The target is a GDSL esterase/lipase from Triticinae.

Target sequence: MQDLYMMGARKIGIINVGLSGCIPMVRAHDATGACNDGTNELAAGFNGALESFLADLAPRLPGLACSLADGFAHRQALIADPQAQGFVNATSACCGSGRLGGEARCLPTSNLCGDRDGYVYWDWVHATQRAAEMAAEAFFHDPAQFTMPLTFKQLAEK

Starting minibinder sequence: GIAVVVNKDGDEVLVIILGDDFFNYEYAKVIKGKDYMVFKFDDYYFVFVDDDKIPTVTVDDDGNVTVS

Modelled complex:
């Protein structure tokens, strides 16, 4: 943060740590394909500390405008009801190998799902382009449901 | 990592700090020994870079992004 400010950045968006306990790589190590609650608890704890840190630091940097995007909550809401957003798979990688496609990175020889737009996860650790675009929509455009205090578009236009 | 957001004229309008690998990087270019990815959304270009320095970004009339 402070290094970017010293380089001249004055409008800074921050995306918190995502729902990392629910990525295919992590689920693949669970016998039932469940999210790892411990991993998600660590991410949530870091995100709480991040929010407090920014609330303390940002007012002390003259001219800084800062918004925090809650990627954790956005992904949590998405996978709680993936069918509401037209997804058919929120647990497995579209491209990968092994259990849930989560045991290795995507290679040219990897298995590939039939409809990547129906999948939340592209590979063992990454979202599909469609899921990423939905997150970008949520963080950039009104209303500021998943951003505080401004959407990233409002921040960019400030 | 960071993402540098530029408008269609190449003006930097926002810098995003990423808590993890949130976006899918289906495309990458290797320029001057660096990997970067470009994600176009709305009228903006998100340029994902793998270091903490803000690069110079240009956008040509065809929408091609150059990172230096």
């Amino acid at each position: 943060m402070q290094d970017l400010y010293m380089m001249g950045a004055r409008k800074i968006g921050i995306i918190n740590v995502g729902l990392s306990g629910c990525i295919p790589m992590v689920r693949a190590h669970d016998a039932t394909g469940a999210c790892n609650d411990g991993t998600n608890e660590l991410a949530a704890g870091f995100n709480g500390a991040l929010e407090s840190f920014l609330a303390d630091l940002a007012p002390r940097l003259p001219g800084l405008a800062c918004s925090l995007a809650d990627g954790f909550a956005h992904r949590q809401a998405l996978i709680a009801d993936p069918q509401a957003q037209g997804f058919v798979n929120a647990t497995s990688a579209c491209c990968g190998s092994g259990r849930l496609g989560g045991e290795a990175r995507c290679l040219p020889t990897s298995n590939l799902c039939g409809d990547r737009d129906g999948y939340v996860y592209w590979d063992w650790v990454h979202a599909t382009q469609r899921a990423a675009e939905m997150a970008a929509e949520a963080f950039f455009h009104d209303p500021a449901q998943f951003t505080m205090p401004l959407t990233f578009k409002q921040l960019a236009e400030k | 990592g960071i993402a540098v957001v530029v408008n269609k004229d190449g003006d930097e309008v926002l810098v995003i700090i990423l808590g993890d690998d949130f976006f899918n990087y289906e495309y990458a270019k290797v320029i001057k020994g660096k990997d970067y990815m470009v994600f176009k959304f709305d009228d903006y270009y998100f340029v994902f870079v793998d270091d903490d320095k803000i690069p110079t970004v240009t956008v040509d009339d065809d929408g091609n992004v150059t990172v230096s």

All structures and binding effects described here are computed predictions, not experimental measurements.

## Variant 1: L18F, F39L, D42E

The L18F, F39L, D42E variant shows about the same predicted binding as the starting design, which remains the baseline. Binder F18 rests against target I15, which leucine only grazed, but the smaller L39 loses target E133 and A136. Binder E42 keeps the hydrogen bond to target H141 while approaching the like charge of E137. Gains and losses may cancel.

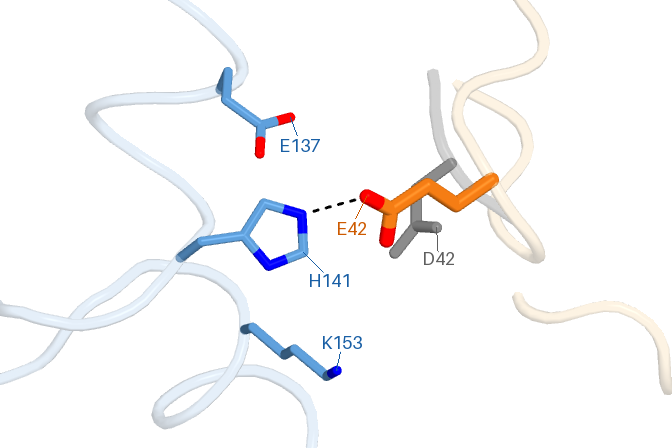
D42E beside target E137, H141 and K153, with the old side chain gray, the new one orange and target residues blue. The close-ups each come from a single predicted structure, whose polar contacts are dashed; the text counts only contacts that most of the models share.

## Variant 2: N24Q

With N24Q, predicted binding stays put. The binder's loop asparagine lies against target W122 and hydrogen-bonds to the backbone of A127. The longer glutamine only brushes target A127 and Q129, suggesting that the original contacts contribute little.

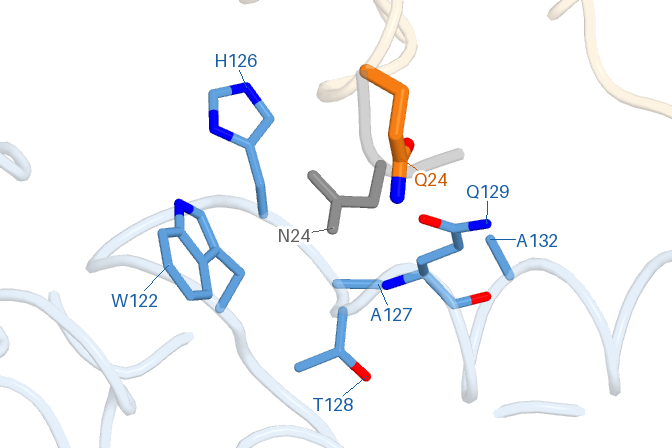
N24Q near target W122, A127 and Q129.

## Variant 3: V15I, F23H, Y44N

Together, V15I, F23H and Y44N lower predicted affinity. In the baseline, binder V15 pairs its strand backbone with target K11 and G13, while binder F23 and Y44 touch target A132 and F140, respectively. The variant has no reliable bound arrangement, so contacts cannot show which mutation is responsible.

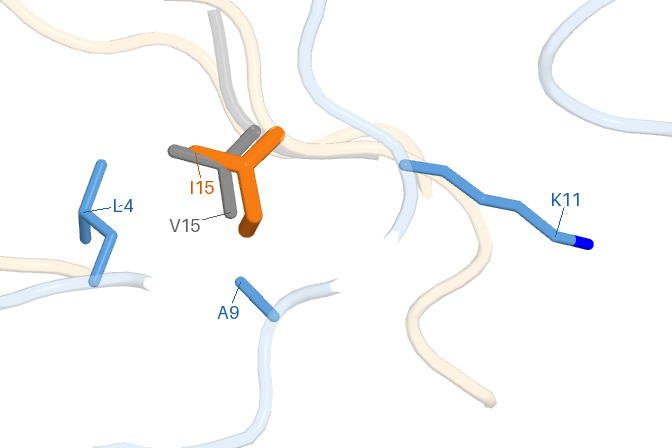
V15I near target L4, A9 and K11.

## Variant 4: N24D

With N24D, the binder is predicted to grip the target about as well as before. The aspartate trades target W122 and A127 for H126 and sits near the negative D123. Binder E26 also switches its salt bridge from target R116 to R105. The loop seems able to accommodate the added charge.

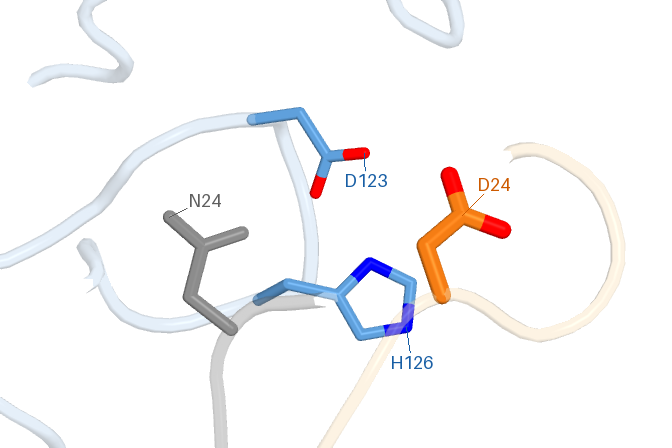
N24D near target D123 and H126, with the old binder superimposed on the new pose.

## Variant 5: F22H

The predicted change in binding for F22H is essentially none. The binder's loop phenylalanine nestles against target I15 and F139, whereas the more polar histidine only skims target H126. That hydrophobic contact appears dispensable.

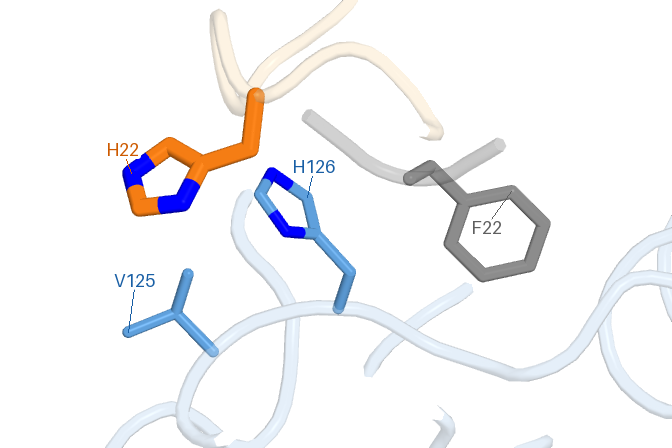
F22H near target V125 and H126, with the old binder superimposed on the new pose.

## Variant 6: N24L

The N24L variant shows essentially unchanged binding in the prediction. Leucine cannot make asparagine's side-chain hydrogen bond and finds no lasting target contact. The salt bridge from binder E26 to target R116 also disappears, so neither polar interaction looks essential.

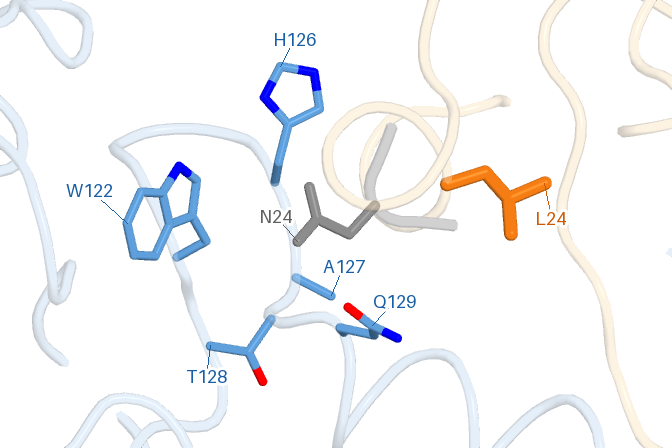
N24L near target W122, H126 and A127.

## Variant 7: I17V, F41K, F46Y

With I17V, F41K and F46Y, predicted binding goes down. In the baseline, binder I17 sits among target M1, L4, I12 and I14, and binder F41 and F46 both meet target F140. The variant cannot be placed with confidence. Trimming the isoleucine and adding charge and polarity near F140 could weaken both hydrophobic patches, but the effects are not separable.

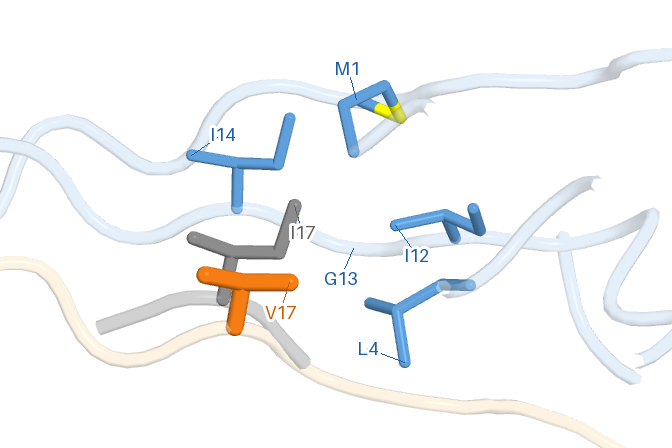
I17V among target M1, L4, I12 and I14.

## Variant 8: V5T, V15A, D42P

Combining V5T, V15A and D42P lowers computed affinity and leaves the binding geometry uncertain. In the baseline, binder V5 has no stable target contact, V15 pairs with the target strand, and D42 hydrogen-bonds to target H141. Alanine favors strands less than valine does, and proline lacks a polar side chain, but either explanation is conjecture.

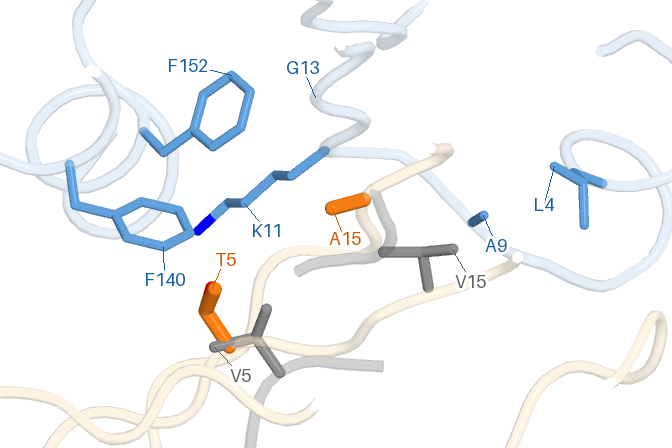
V15A and V5T with target L4, K11, G13, F140 and F152.

## Variant 9: V13I, G19N, F41T

With V13I, G19N and F41T, the modelled grip is about the same. Binder I13 touches target A156, just as valine does. Binder N19 preserves the backbone pairing with target I15 and adds contact with N16. The small T41 gives up phenylalanine's broad contact with target A136, E137, F140 and H141, a loss the gains may offset.

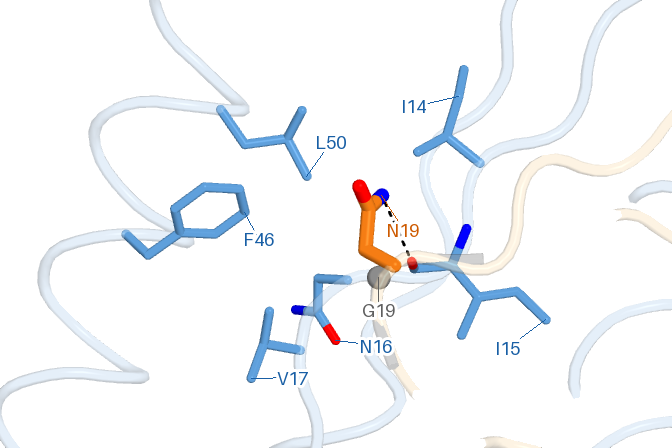
G19N beside target I15, N16 and V17.

## Variant 10: F22M, E26D, D42S

For F22M, E26D and D42S, the computed change in binding is negligible. Binder M22 leaves target I15 and F139 for I23 and V125. Binder D26 lacks the salt bridge to target R116 but meets W122, T128 and Q129, hydrogen-bonding to the Q129 backbone. Binder S42 scarcely reaches target H141. The new contacts may substitute for the old.

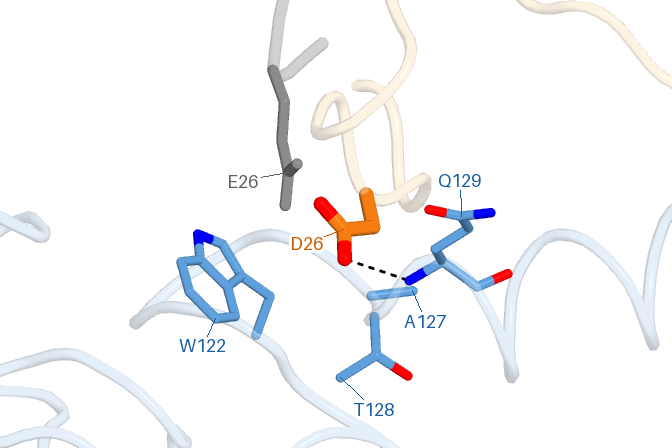
E26D near target W122, T128 and Q129, with the old binder superimposed on the new pose.

## Variant 11: D42M

The D42M variant shows predicted binding on a par with the baseline. Methionine in this binder loop still leans on target H141 but loses aspartate's hydrogen bond to it. Because the mutation stands alone, it suggests that this bond adds little.

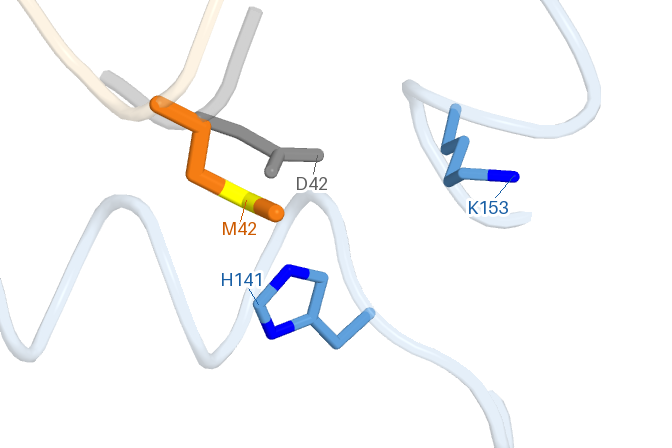
D42M beside target H141 and K153.

## Variant 12: F23W, E26Q, F41T

With F23W, E26Q and F41T, predicted binding falls, and no dependable pose emerges. The mutations enlarge the ring that touches target A132, neutralize the partner of target R116 and remove a ring beside target F140. Since F41T is tolerated in variant 9, suspicion falls on the other mutations or on the combination.

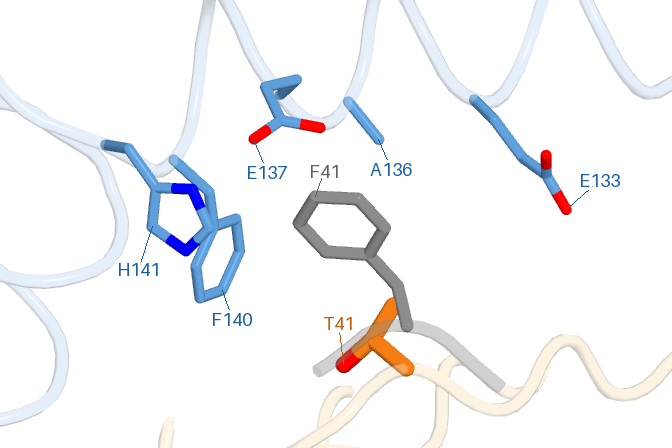
F41T near target A136, E137, F140 and H141, with the variant superimposed on the baseline pose.

## Variant 13: N24P, F39L, F41H

Introducing N24P, F39L and F41H leaves predicted affinity about level. Binder P24 and L39 make no persistent target contacts, and H41 only grazes target E137 and H141. The contacts do not explain why losing so much packing along the target helix costs so little.

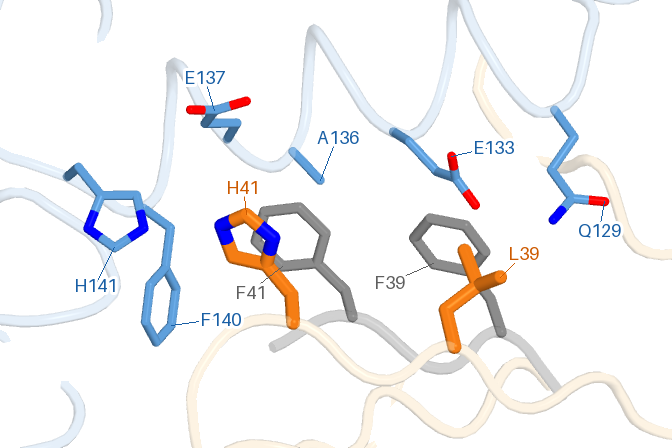
F41H and F39L along target E133, A136, E137 and H141.

## Variant 14: F22Y

With F22Y, the binder is expected to hold the target about equally well. Tyrosine retains the ring contacts with target I15 and F139 and also reaches G71 and A135. Meanwhile, binder N24 and E26 lose target W122 and R116, respectively, perhaps balancing the gain.

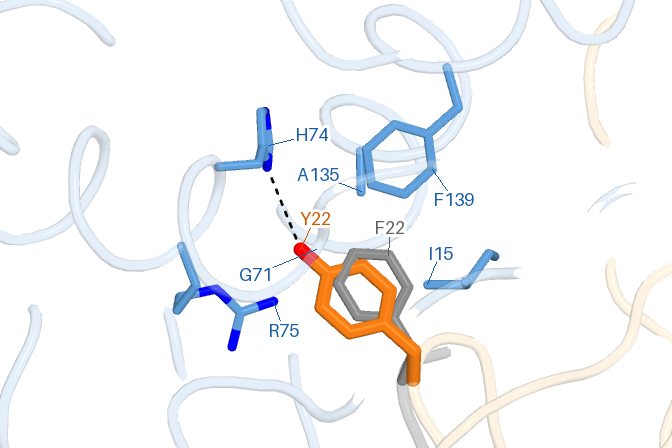
F22Y among target I15, G71, A135 and F139.

## Variant 15: I17H, D20T, E26L

The predicted change in binding for I17H, D20T and E26L is a decrease, with no trustworthy placement of the binder. In the baseline, binder D20 hydrogen-bonds to the backbone of target G18, and binder E26 pairs with target R116. Histidine at binder position 17 may be too polar for the patch around target L4, I12 and I14, although its effect is not isolated.

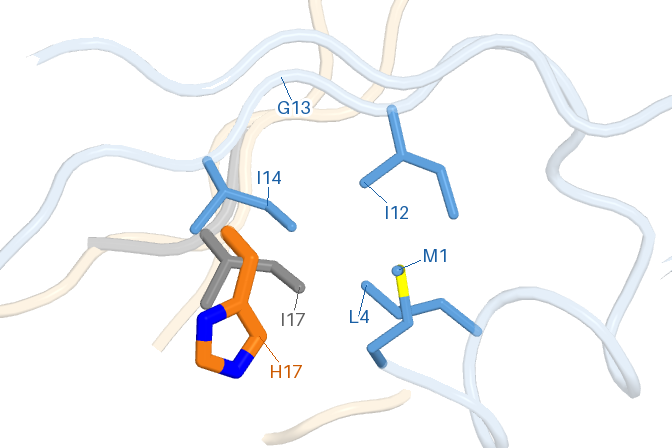
I17H among target M1, L4, I12 and I14.

## Variant 16: F22W, N24D, D42N

The F22W, N24D, D42N variant shows no appreciable change in modelled binding. Binder W22 keeps target I15 and F139 and adds A136, while binder N42 retains the hydrogen bond to target H141. Binder D24 sits near the like-charged target D123, and the salt bridge to target R116 is lost. The larger ring brings no evident net benefit in this combination.

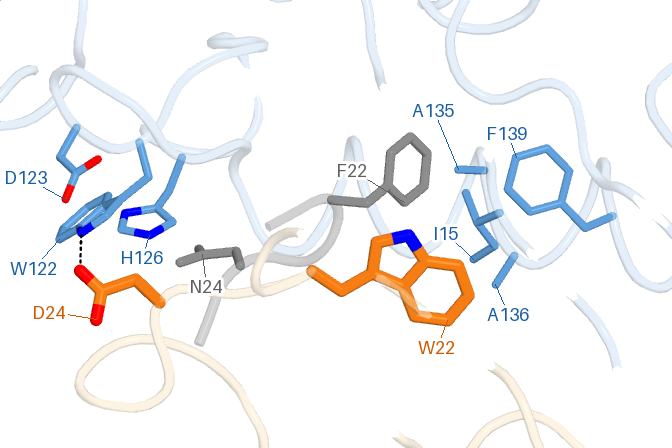
N24D and F22W with target I15, W122, D123 and F139.

## Variant 17: V13F

V13F raises predicted affinity by a large margin and becomes the new baseline. Valine, on the binder's second strand, touches only target A156, whereas phenylalanine also reaches K11, F152 and L155. The pose shifts: binder L14 leaves target K11 and I12, meets L4 and forms a backbone hydrogen bond with G13. This mutation alone produces the gain, plausibly through both broader nonpolar contact and the reseated strand.

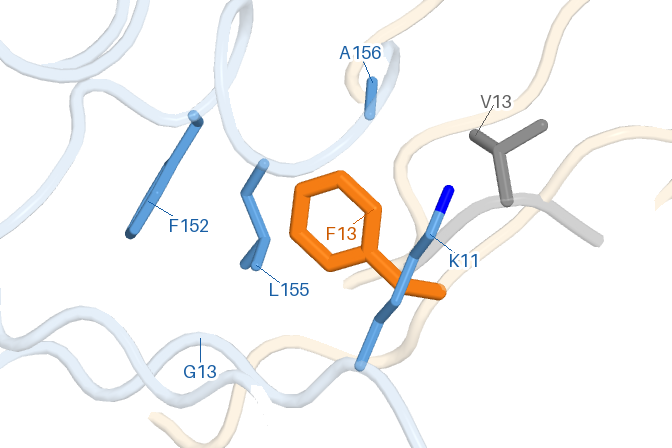
V13F among target K11, F152, L155 and A156.

## Variant 18: N24S

With N24S added to the F13 baseline, predicted affinity holds steady, and the mutation is not kept. In this pose binder N24 lies against target W122 and H126, while the shorter serine just brushes target A127. Position 24 again appears to matter little.

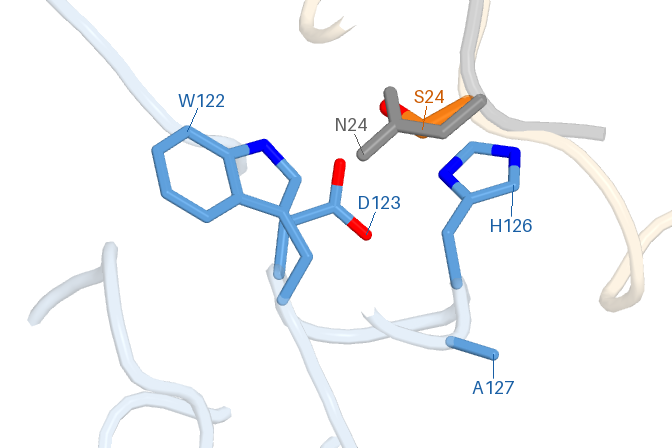
N24S near target W122, H126 and A127.

## Variant 19: F13V, G19P, F46L

With F13V, G19P and F46L, the binder is predicted to grip better than the F13 baseline, and all three mutations are kept. Binder V13 again touches only target A156, and binder L14 returns to target K11 and I12. Binder P19 settles against target I15 and N16, which glycine only skimmed, while binder L46 exchanges target A136 and F152 for F140. Proline may stiffen the loop after the pairing strand, and leucine may fit this pose better, but no single mutation can be credited.

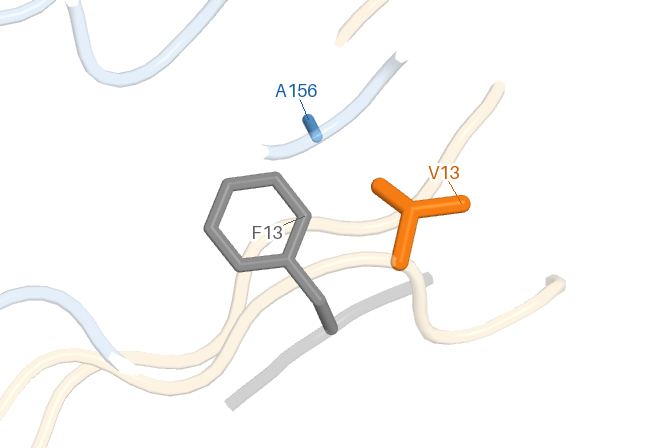
F13V beside target A156, with the old binder superimposed on the new pose.

## What the target wants from a binder

The best design overall is variant 19, predicted to bind far better than the start. Because position 13 has reverted, it differs from the start only by G19P and F46L.

Final sequence: GIAVVVNKDGDEVLVIILPDDFFNYEYAKVIKGKDYMVFKFDDYYLVFVDDDKIPTVTVDDDGNVTVS

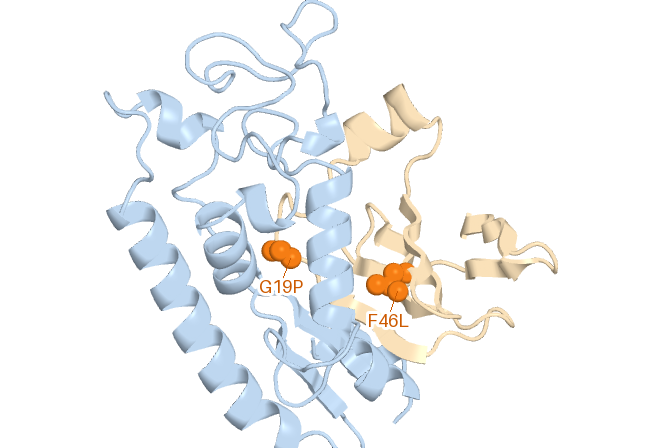
The final complex, with the target pale blue, the binder pale orange and the changed side chains, P19 and L46, as orange spheres.

The predictions favor a hydrophobic binder strand at positions 13 to 17. Binder V15 and I17 pair through their backbones with target K11, G13 and I15. Binder L14 and I16 meet target F152, and the I17 side chain covers target M1, L4, I12 and I14. Two ways of building on this strand are favored: phenylalanine at 13 or, better still, valine at 13 with proline at 19 and leucine at 46. Phenylalanine together with that pair is untested.

Alongside the strand, the best design lays aromatic F39, F41 and Y44 and aliphatic L46 against the target's helical surface around A136 and F140, although some combinations tolerate losing phenylalanine at 39 or 41. Binder loop positions 22, 24 and 42 accept varied side chains without predicted gain.

The predictions argue for caution in replacing binder V15, I17 or F23. Every variant that alters one of them fares worse, though always with other mutations present, so the safer choice is to keep valine, isoleucine and phenylalanine there.